# Substitutions in a minibinder against a MIP18 family-like protein

The target was a MIP18 family-like domain-containing protein from Bacilli.

Target sequence: MDLTRMREAKDLSPLEEALVERLTTVIDPELGIDLVNLGLIYRADLTQEGVLKVLMTLTTPMCPLADVLIEDLNLAFEDLEEVKEVEVTLTFDPPWTLDKLSRYAKIALGVF

Starting binder sequence: GPEEEEDRRLKRIFEGILDYLYEKYANDYEGFLAAASEILMSLWESGDRRAFRIFYRLAFLDNVKFQKRLRQ

The predicted pose of the binder on its target:
Amino acid sequence: MDLTRMREAKDLSPLEEALVERLTTVIDPELGIDLVNLGLIYRADLTQEGVLKVLMTLTTPMCPLADVLIEDLNLAFEDLEEVKEVEVTLTFDPPWTLDKLSRYAKIALGVF
Amino acid sequence: GPEEEEDRRLKRIFEGILDYLYEKYANDYEGFLAAASEILMSLWESGDRRAFRIFYRLAFLDNVKFQKRLRQ
């Protein structure tokens, strides 16, 4: 499930909607915007075994907030029965760019 | 208050640093990110979370300005 353009996502199953809802509860504590609207979550795929594989990036490659965000991602799914484990992979290919921000995030951060 | 005054002082210092990096790395986005990341890591390791938060947000705004320049 490609999440870089969340507002353009269509025909999500009820489970997929629940996954996106949980991902949007994870907030960058310094920017005050969720990881989905920041465009930091490239993919999220739930396996048949209940492993949620999250492919994410950061706005800077050596950001110390990575551990905080990964912990919050794990906590976001603790009470969702379909998710038994969260597996986060960090990538910088492609690198994050400002056009990955949602329109909401651009307005909230004063980036036009 | 004393907290707002310290925030203004830190912002002034960090803006100056970021202005320097922005000019030094005018055509080198990876160089800008690497330099900003080193400062973020140093602030995090020092335990000064207030300074970290202020620099993180300012660096994000300069990153956006940098990317806009590259698109011209």

All structures and binding effects described here were computed, not measured.

## Trial 1: Phe52Tyr/Tyr56Ile

In binder helix 3, Phe52 packed against target Glu30, Pro64 and Leu65, while Tyr56 hydrogen-bonded to target Asp28 and contacted Glu30, Leu31, Cys63 and Leu65. Phe52Tyr/Tyr56Ile lowered predicted affinity and gave no reliable pose. Isoleucine cannot supply tyrosine's hydrogen bond, although the hydroxyl added at 52 may also have interfered.

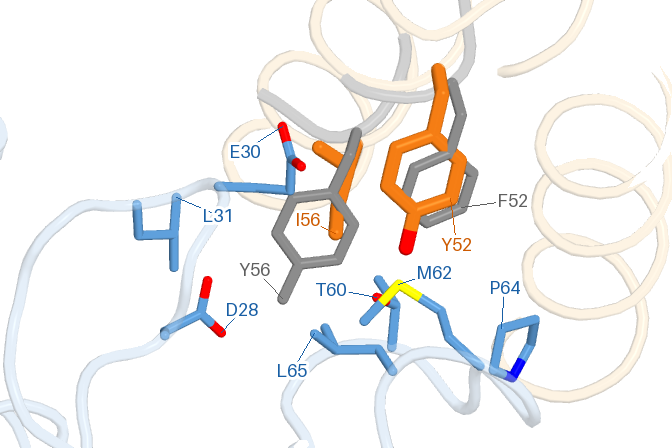
Phe52Tyr/Tyr56Ile near target Asp28, Glu30 and Leu65, with old side chains gray, new ones orange and target residues blue. Throughout, dashed lines are the polar contacts of just the one model drawn; some don't hold up in repeat predictions, and the text doesn't count them.

## Trial 2: Arg57Ala/Gln67Gly

Binder Arg57 (helix 3) grazed target Glu30, Leu31 and Leu109; Gln67, further along, lay against target Thr97 and Leu98 and hydrogen-bonded to the Leu98 backbone. The variant underperformed in silico, and its placement was uncertain. Glycine removes that bonding side chain and tends to destabilize helices, either of which could have contributed.

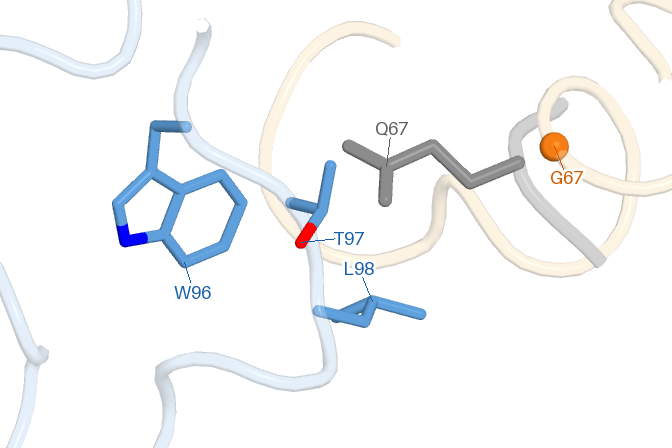
Gln67Gly beside target Trp96, Thr97 and Leu98.

## Trial 3: Met41Thr/Phe60Tyr

Binder Met41 (helix 2) rested on target Met62 and Pro64, and Phe60 (helix 3) on target Leu31, Thr59, Trp96 and Leu109. Computed binding went down, with no dependable pose. A hydroxyl may have suited Phe60's largely nonpolar surroundings poorly, or threonine may have weakened helix 2.

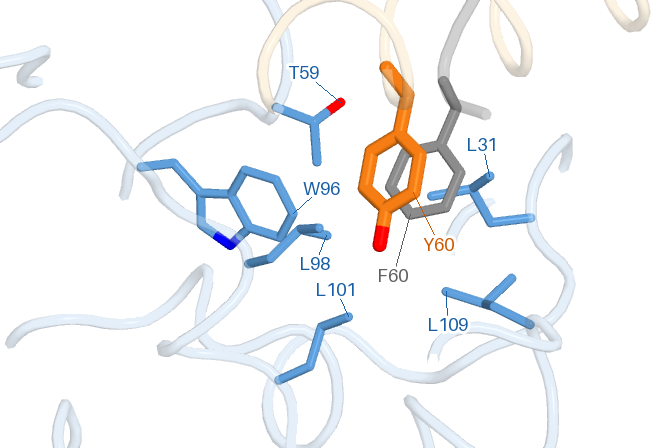
Phe60Tyr among target Leu31, Thr59, Trp96 and Leu109.

## Trial 4: Arg50Met

Binder Arg50, in helix 3, had no persistent contact with the target. Arg50Met ranked far higher and became the current lead. Met50 made no lasting contact either, so the interface did not explain the gain; an effect on the binder's own fold was possible.

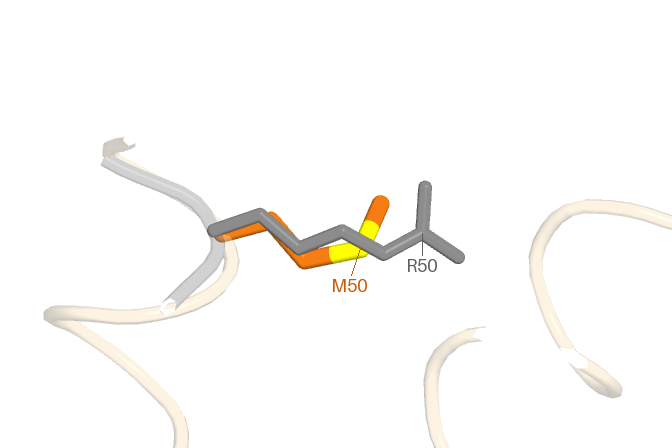
Arg50Met, with no target residue near enough to draw.

## Trial 5: Met41Asn

In the current lead, binder Met41 packed against target Pro64. Asparagine left predicted affinity essentially unchanged and was not retained. Asn41 kept that contact and hydrogen-bonded to the target Met62 backbone; binder Arg57 gained a bond to the target Glu30 backbone, and binder Lys68 met target Leu98. The new bonds may merely have offset the cost of shedding water from polar groups.

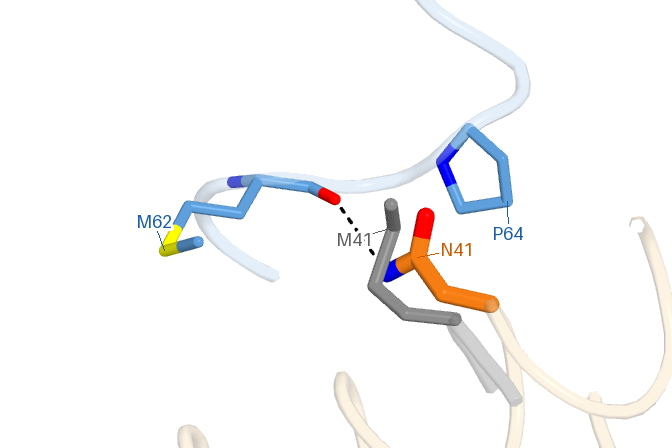
Met41Asn beside target Met62 and Pro64.

## Trial 6: Ser37Leu/Gln67Ile

Binder Ser37 (helix 2) and Gln67 hydrogen-bonded to the backbone of target Pro61 and Leu98, respectively. The modelled interaction became much weaker, and no convincing pose emerged. Neither replacement side chain can form hydrogen bonds, and leucine may also have crowded the target loop.

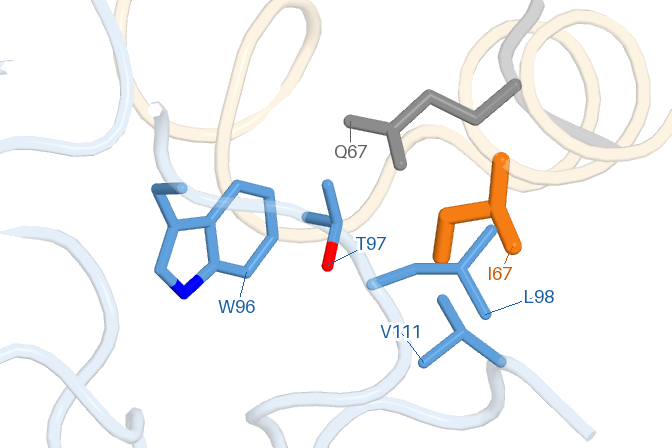
Gln67Ile laid onto the earlier design's pose, near target Trp96, Thr97 and Leu98.

## Trial 7: Arg57His/Lys68Ala

Binder Arg57 only brushed the target, whereas Lys68 (helix 3) hydrogen-bonded to the backbone of target Val111 and Phe112. Predicted affinity fell sharply, leaving the pose unresolved. Losing lysine's reach to the end of the target chain was one plausible cause, inseparable here from the effect of histidine.

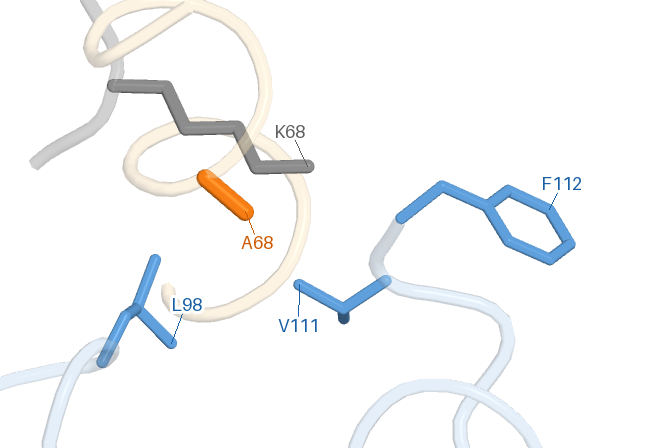
Lys68Ala near target Leu98, Val111 and Phe112.

## Trial 8: Met41Glu/Lys68Glu

Acidic residues replaced binder Met41, which lay on target Pro64, and Lys68, which bonded to target Val111 and Phe112. This variant ranked lower. Glu41 and Glu68 only skimmed target Pro64 and Leu98, respectively, and binder Gln67 stopped packing against Leu98. Binder Arg53 and Arg57 gained a salt bridge and a backbone hydrogen bond with target Glu30, apparently too little to compensate.

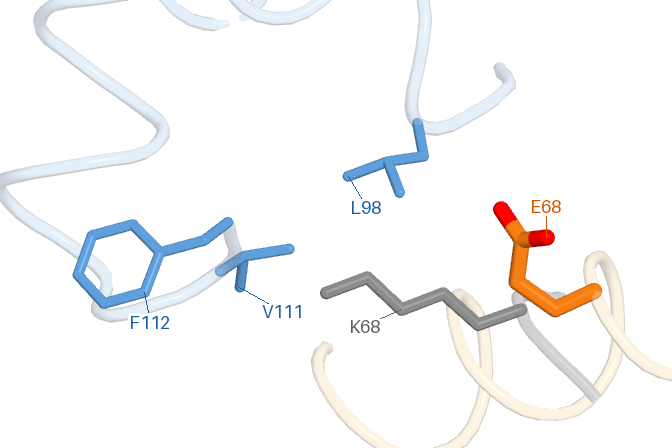
Lys68Glu near target Leu98, Val111 and Phe112.

## Trial 9: Tyr56Trp/Lys68Leu

Both substitutions replaced binder hydrogen-bond donors: Tyr56, paired with target Asp28, and Lys68, paired with target Val111 and Phe112. Computed binding dropped steeply, without a trustworthy pose. Tryptophan may have been too bulky, and leucine offers no polar group.

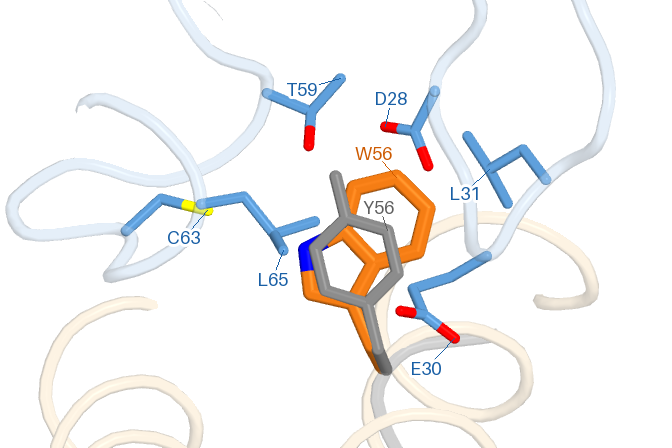
Tyr56Trp superimposed on the earlier design's pose, near target Asp28, Leu31 and Leu65.

## Trial 10: Leu40Asn/Asn63Glu

Binder Leu40 (helix 2) lightly touched target Thr60 and Pro64, and Asn63 (helix 3) hydrogen-bonded to the target Thr59 backbone. The pair underperformed badly in silico and could not be placed reliably. Glutamate cannot donate to a backbone carbonyl as asparagine can, while losing leucine may have loosened the binder's packing.

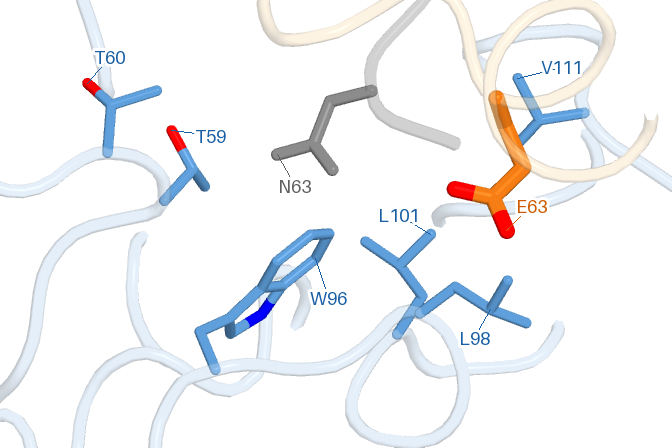
Asn63Glu laid onto the earlier design's pose, near target Thr59, Thr60 and Trp96.

## Trial 11: Tyr56Gln

Binder Tyr56 bonded to target Asp28 while lying against Glu30, Leu31, Cys63 and Leu65. With glutamine, predicted affinity was far lower. Gln56 kept only the Glu30 contact, although binder Arg53 gained a salt bridge to that same target residue. This single substitution suggested that a flexible amide could not replace a ring combining broad packing with a well-placed hydroxyl.

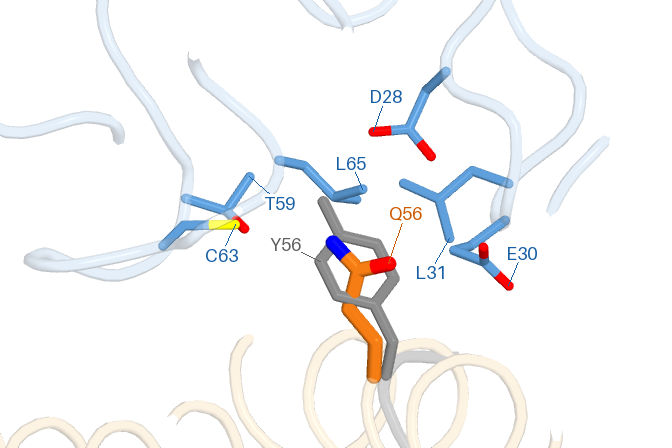
Tyr56Gln among target Asp28, Glu30, Leu31, Cys63 and Leu65.

## Trial 12: Phe52Met/Tyr56Trp

Binder Phe52 and Tyr56, a helical turn apart, shared target Glu30 and Leu65. Replacing them greatly weakened the modelled interaction and left the orientation uncertain. A flexible chain beside a larger ring probably matched this surface less well than the original pair.

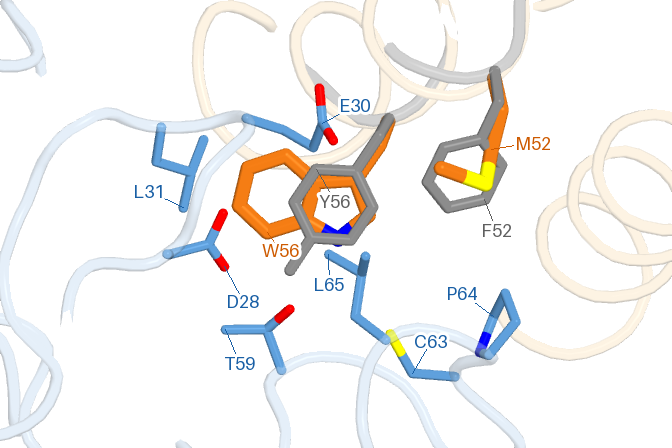
Phe52Met/Tyr56Trp overlaid on the earlier design's pose, near target Glu30, Pro64 and Leu65.

## Trial 13: Met41Ile/Arg53Asn

Binder Met41 contacted target Pro64, and Arg53 (helix 3) lay along target Glu30. The variant ranked much lower, with no settled pose. Asparagine gave up length and positive charge beside an acidic residue, though branched isoleucine could also have fitted poorly.

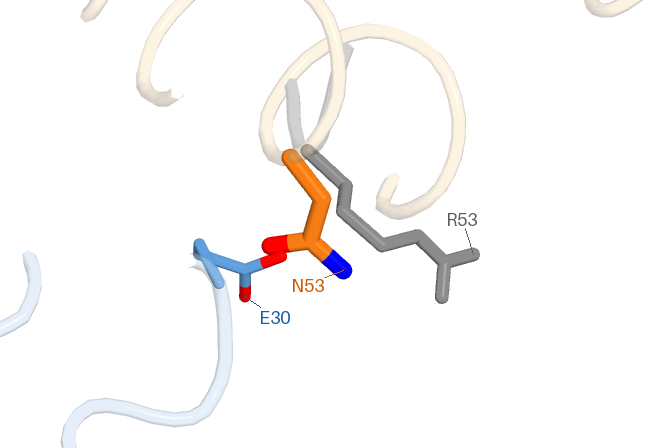
Arg53Asn laid onto the earlier design's pose, beside target Glu30.

## Trial 14: Arg57Ala/Lys68Glu

Two positive charges were removed from the binder: Arg57, loosely touching target Glu30, Leu31 and Leu109, and Lys68, bonded to target Val111 and Phe112. Computed binding went down substantially. Ala57 and Glu68 merely grazed target Leu31 and Leu98, respectively. The lost hydrogen bonds and a less favorable charge against this acidic target may both have mattered.

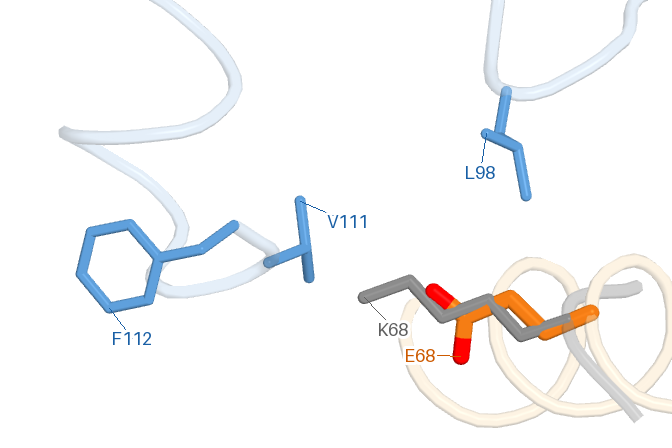
Lys68Glu alongside target Leu98, Val111 and Phe112.

## Trial 15: Leu33Asp/Tyr56Trp

Binder Leu33 (helix 2) packed against target Pro61, and Tyr56 bonded to target Asp28. Predicted affinity was much lower, and the pose was indeterminate. Aspartate put charge at a nonpolar contact. Every Tyr56Trp variant had now lost heavily, implicating tryptophan, although it was never tested alone.

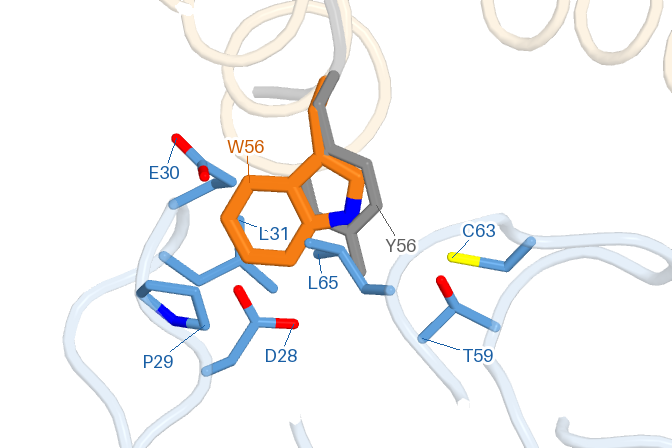
Tyr56Trp overlaid on the earlier design's pose, near target Asp28, Pro29 and Glu30.

## Trial 16: Tyr56Arg/Phe60Ala

Binder Tyr56 bonded to target Asp28, while Phe60 nestled among target Leu31, Thr59, Trp96, Leu101 and Leu109. The modelled interaction was far weaker and yielded no credible pose. Any attraction between arginine and Asp28 probably could not offset the removal of both rings.

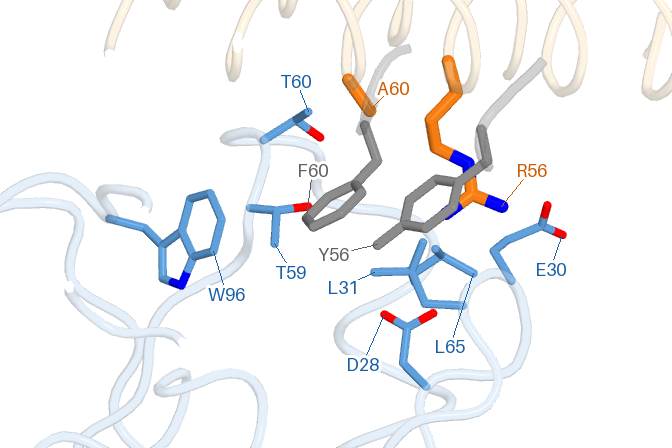
Tyr56Arg/Phe60Ala near target Asp28, Leu31, Thr59 and Trp96.

## Trial 17: Ala59Met/Leu61Arg

In binder helix 3, Ala59 made no consistent target contact, and Leu61 brushed target Leu109 and Val111. The variant outperformed the current lead in silico and replaced it. Met59 packed against target Thr60, whereas Arg61 found no stable partner. Binder Ser37 gained a hydrogen bond to target Thr60, Leu40 settled on target Pro64, and Arg57 bonded to the target Glu30 backbone. Methionine may have filled a gap, but neither substitution was isolated.

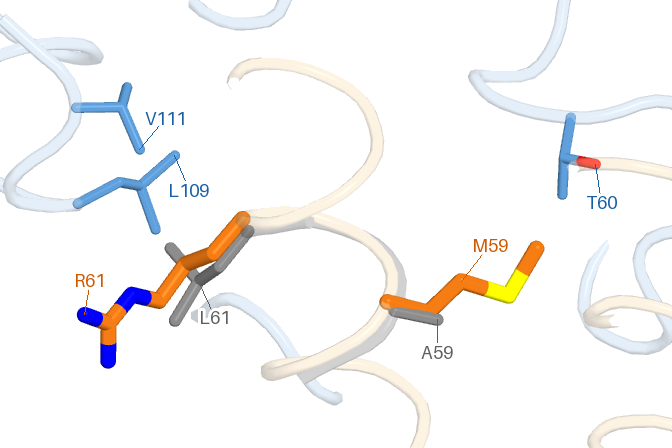
Ala59Met/Leu61Arg near target Thr60, Leu109 and Val111.

## Trial 18: Met41Asn/Asp62Tyr

Binder Met41 still rested on target Pro64, and Asp62 (helix 3) had no regular target partner. Computed binding went up, and both substitutions were carried forward. Asn41 kept the Pro64 contact and bonded to the target Met62 backbone, while Tyr62 made no steady contact. Binder Arg61 now bonded to the backbone of target Leu109 and Gly110, and Lys68 lost its bond to target Val111. Since Met41Asn alone had been neutral in an earlier lead, removing Asp62 may have helped by freeing Arg61, though this was untested.

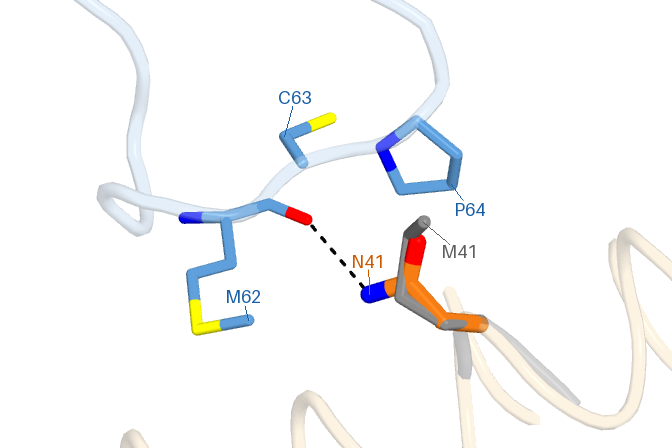
Met41Asn beside target Met62, Cys63 and Pro64.

## Trial 19: Leu33Ile/Phe60Met

Binder Leu33 now only skimmed target Thr60 and Pro61, while Phe60 contacted target Leu31, Thr59, Trp96, Leu101, Leu109 and Val111. The variant ranked far below the current lead. Ile33 packed against target Thr60, but Met60 no longer reached target Leu31 or Val111. Binder Ser37 and Arg61 lost their bonds to target Thr60 and Gly110, although Lys68 regained its bond to target Val111. Methionine probably filled the site less completely, and isoleucine may have disturbed the neighboring contacts.

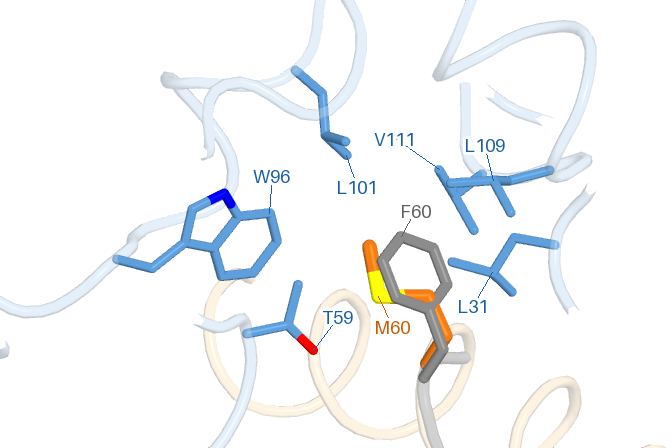
Phe60Met among target Leu31, Trp96, Leu109 and Val111.

## Final design and target preferences

The best design came from trial 18 and carried Met41Asn/Arg50Met/Ala59Met/Leu61Arg/Asp62Tyr. It ranked far above the starting binder, with a confidently predicted interface.

Final binder sequence: GPEEEEDRRLKRIFEGILDYLYEKYANDYEGFLAAASEILNSLWESGDRMAFRIFYRLMFRYNVKFQKRLRQ

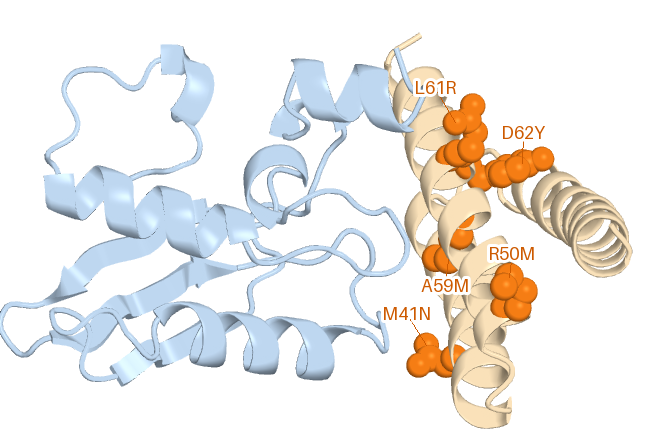
The final complex, with the target pale blue, the binder pale orange and side chains differing from the start as orange spheres.

The predictions favored an aromatic center on the binder: Tyr56 bonding to target Asp28, Phe60 filling the nonpolar site around target Leu31, Trp96 and Leu109, and Phe52 and the unvaried Trp44 covering target Pro64 and Leu65. Binder Leu40, Met59 and Val64 extended this packing.

Around that center, the favored designs offered hydrogen-bonding side chains to target loops, chiefly their backbone: binder Ser37 to target Thr60, Asn41 to Met62, Arg57 to Glu30, Arg61 to Leu109 and Gly110, Asn63 to Thr59, Gln67 to Trp96 and Leu98, and Lys68 to Phe112. Binder Arg53 lay against target Glu30, and Arg71 formed a salt bridge with target Asp99. Methionine was strongly preferred over arginine at binder position 50, despite making no steady contact.

The predictions argued most clearly against replacing binder Tyr56. Largely on the evidence of paired substitutions, they also disfavored altering Phe52 or Phe60, shortening Arg53 or Arg57, removing the donors at 37, 63, 67 and 68, and adding acidic residues at the interface.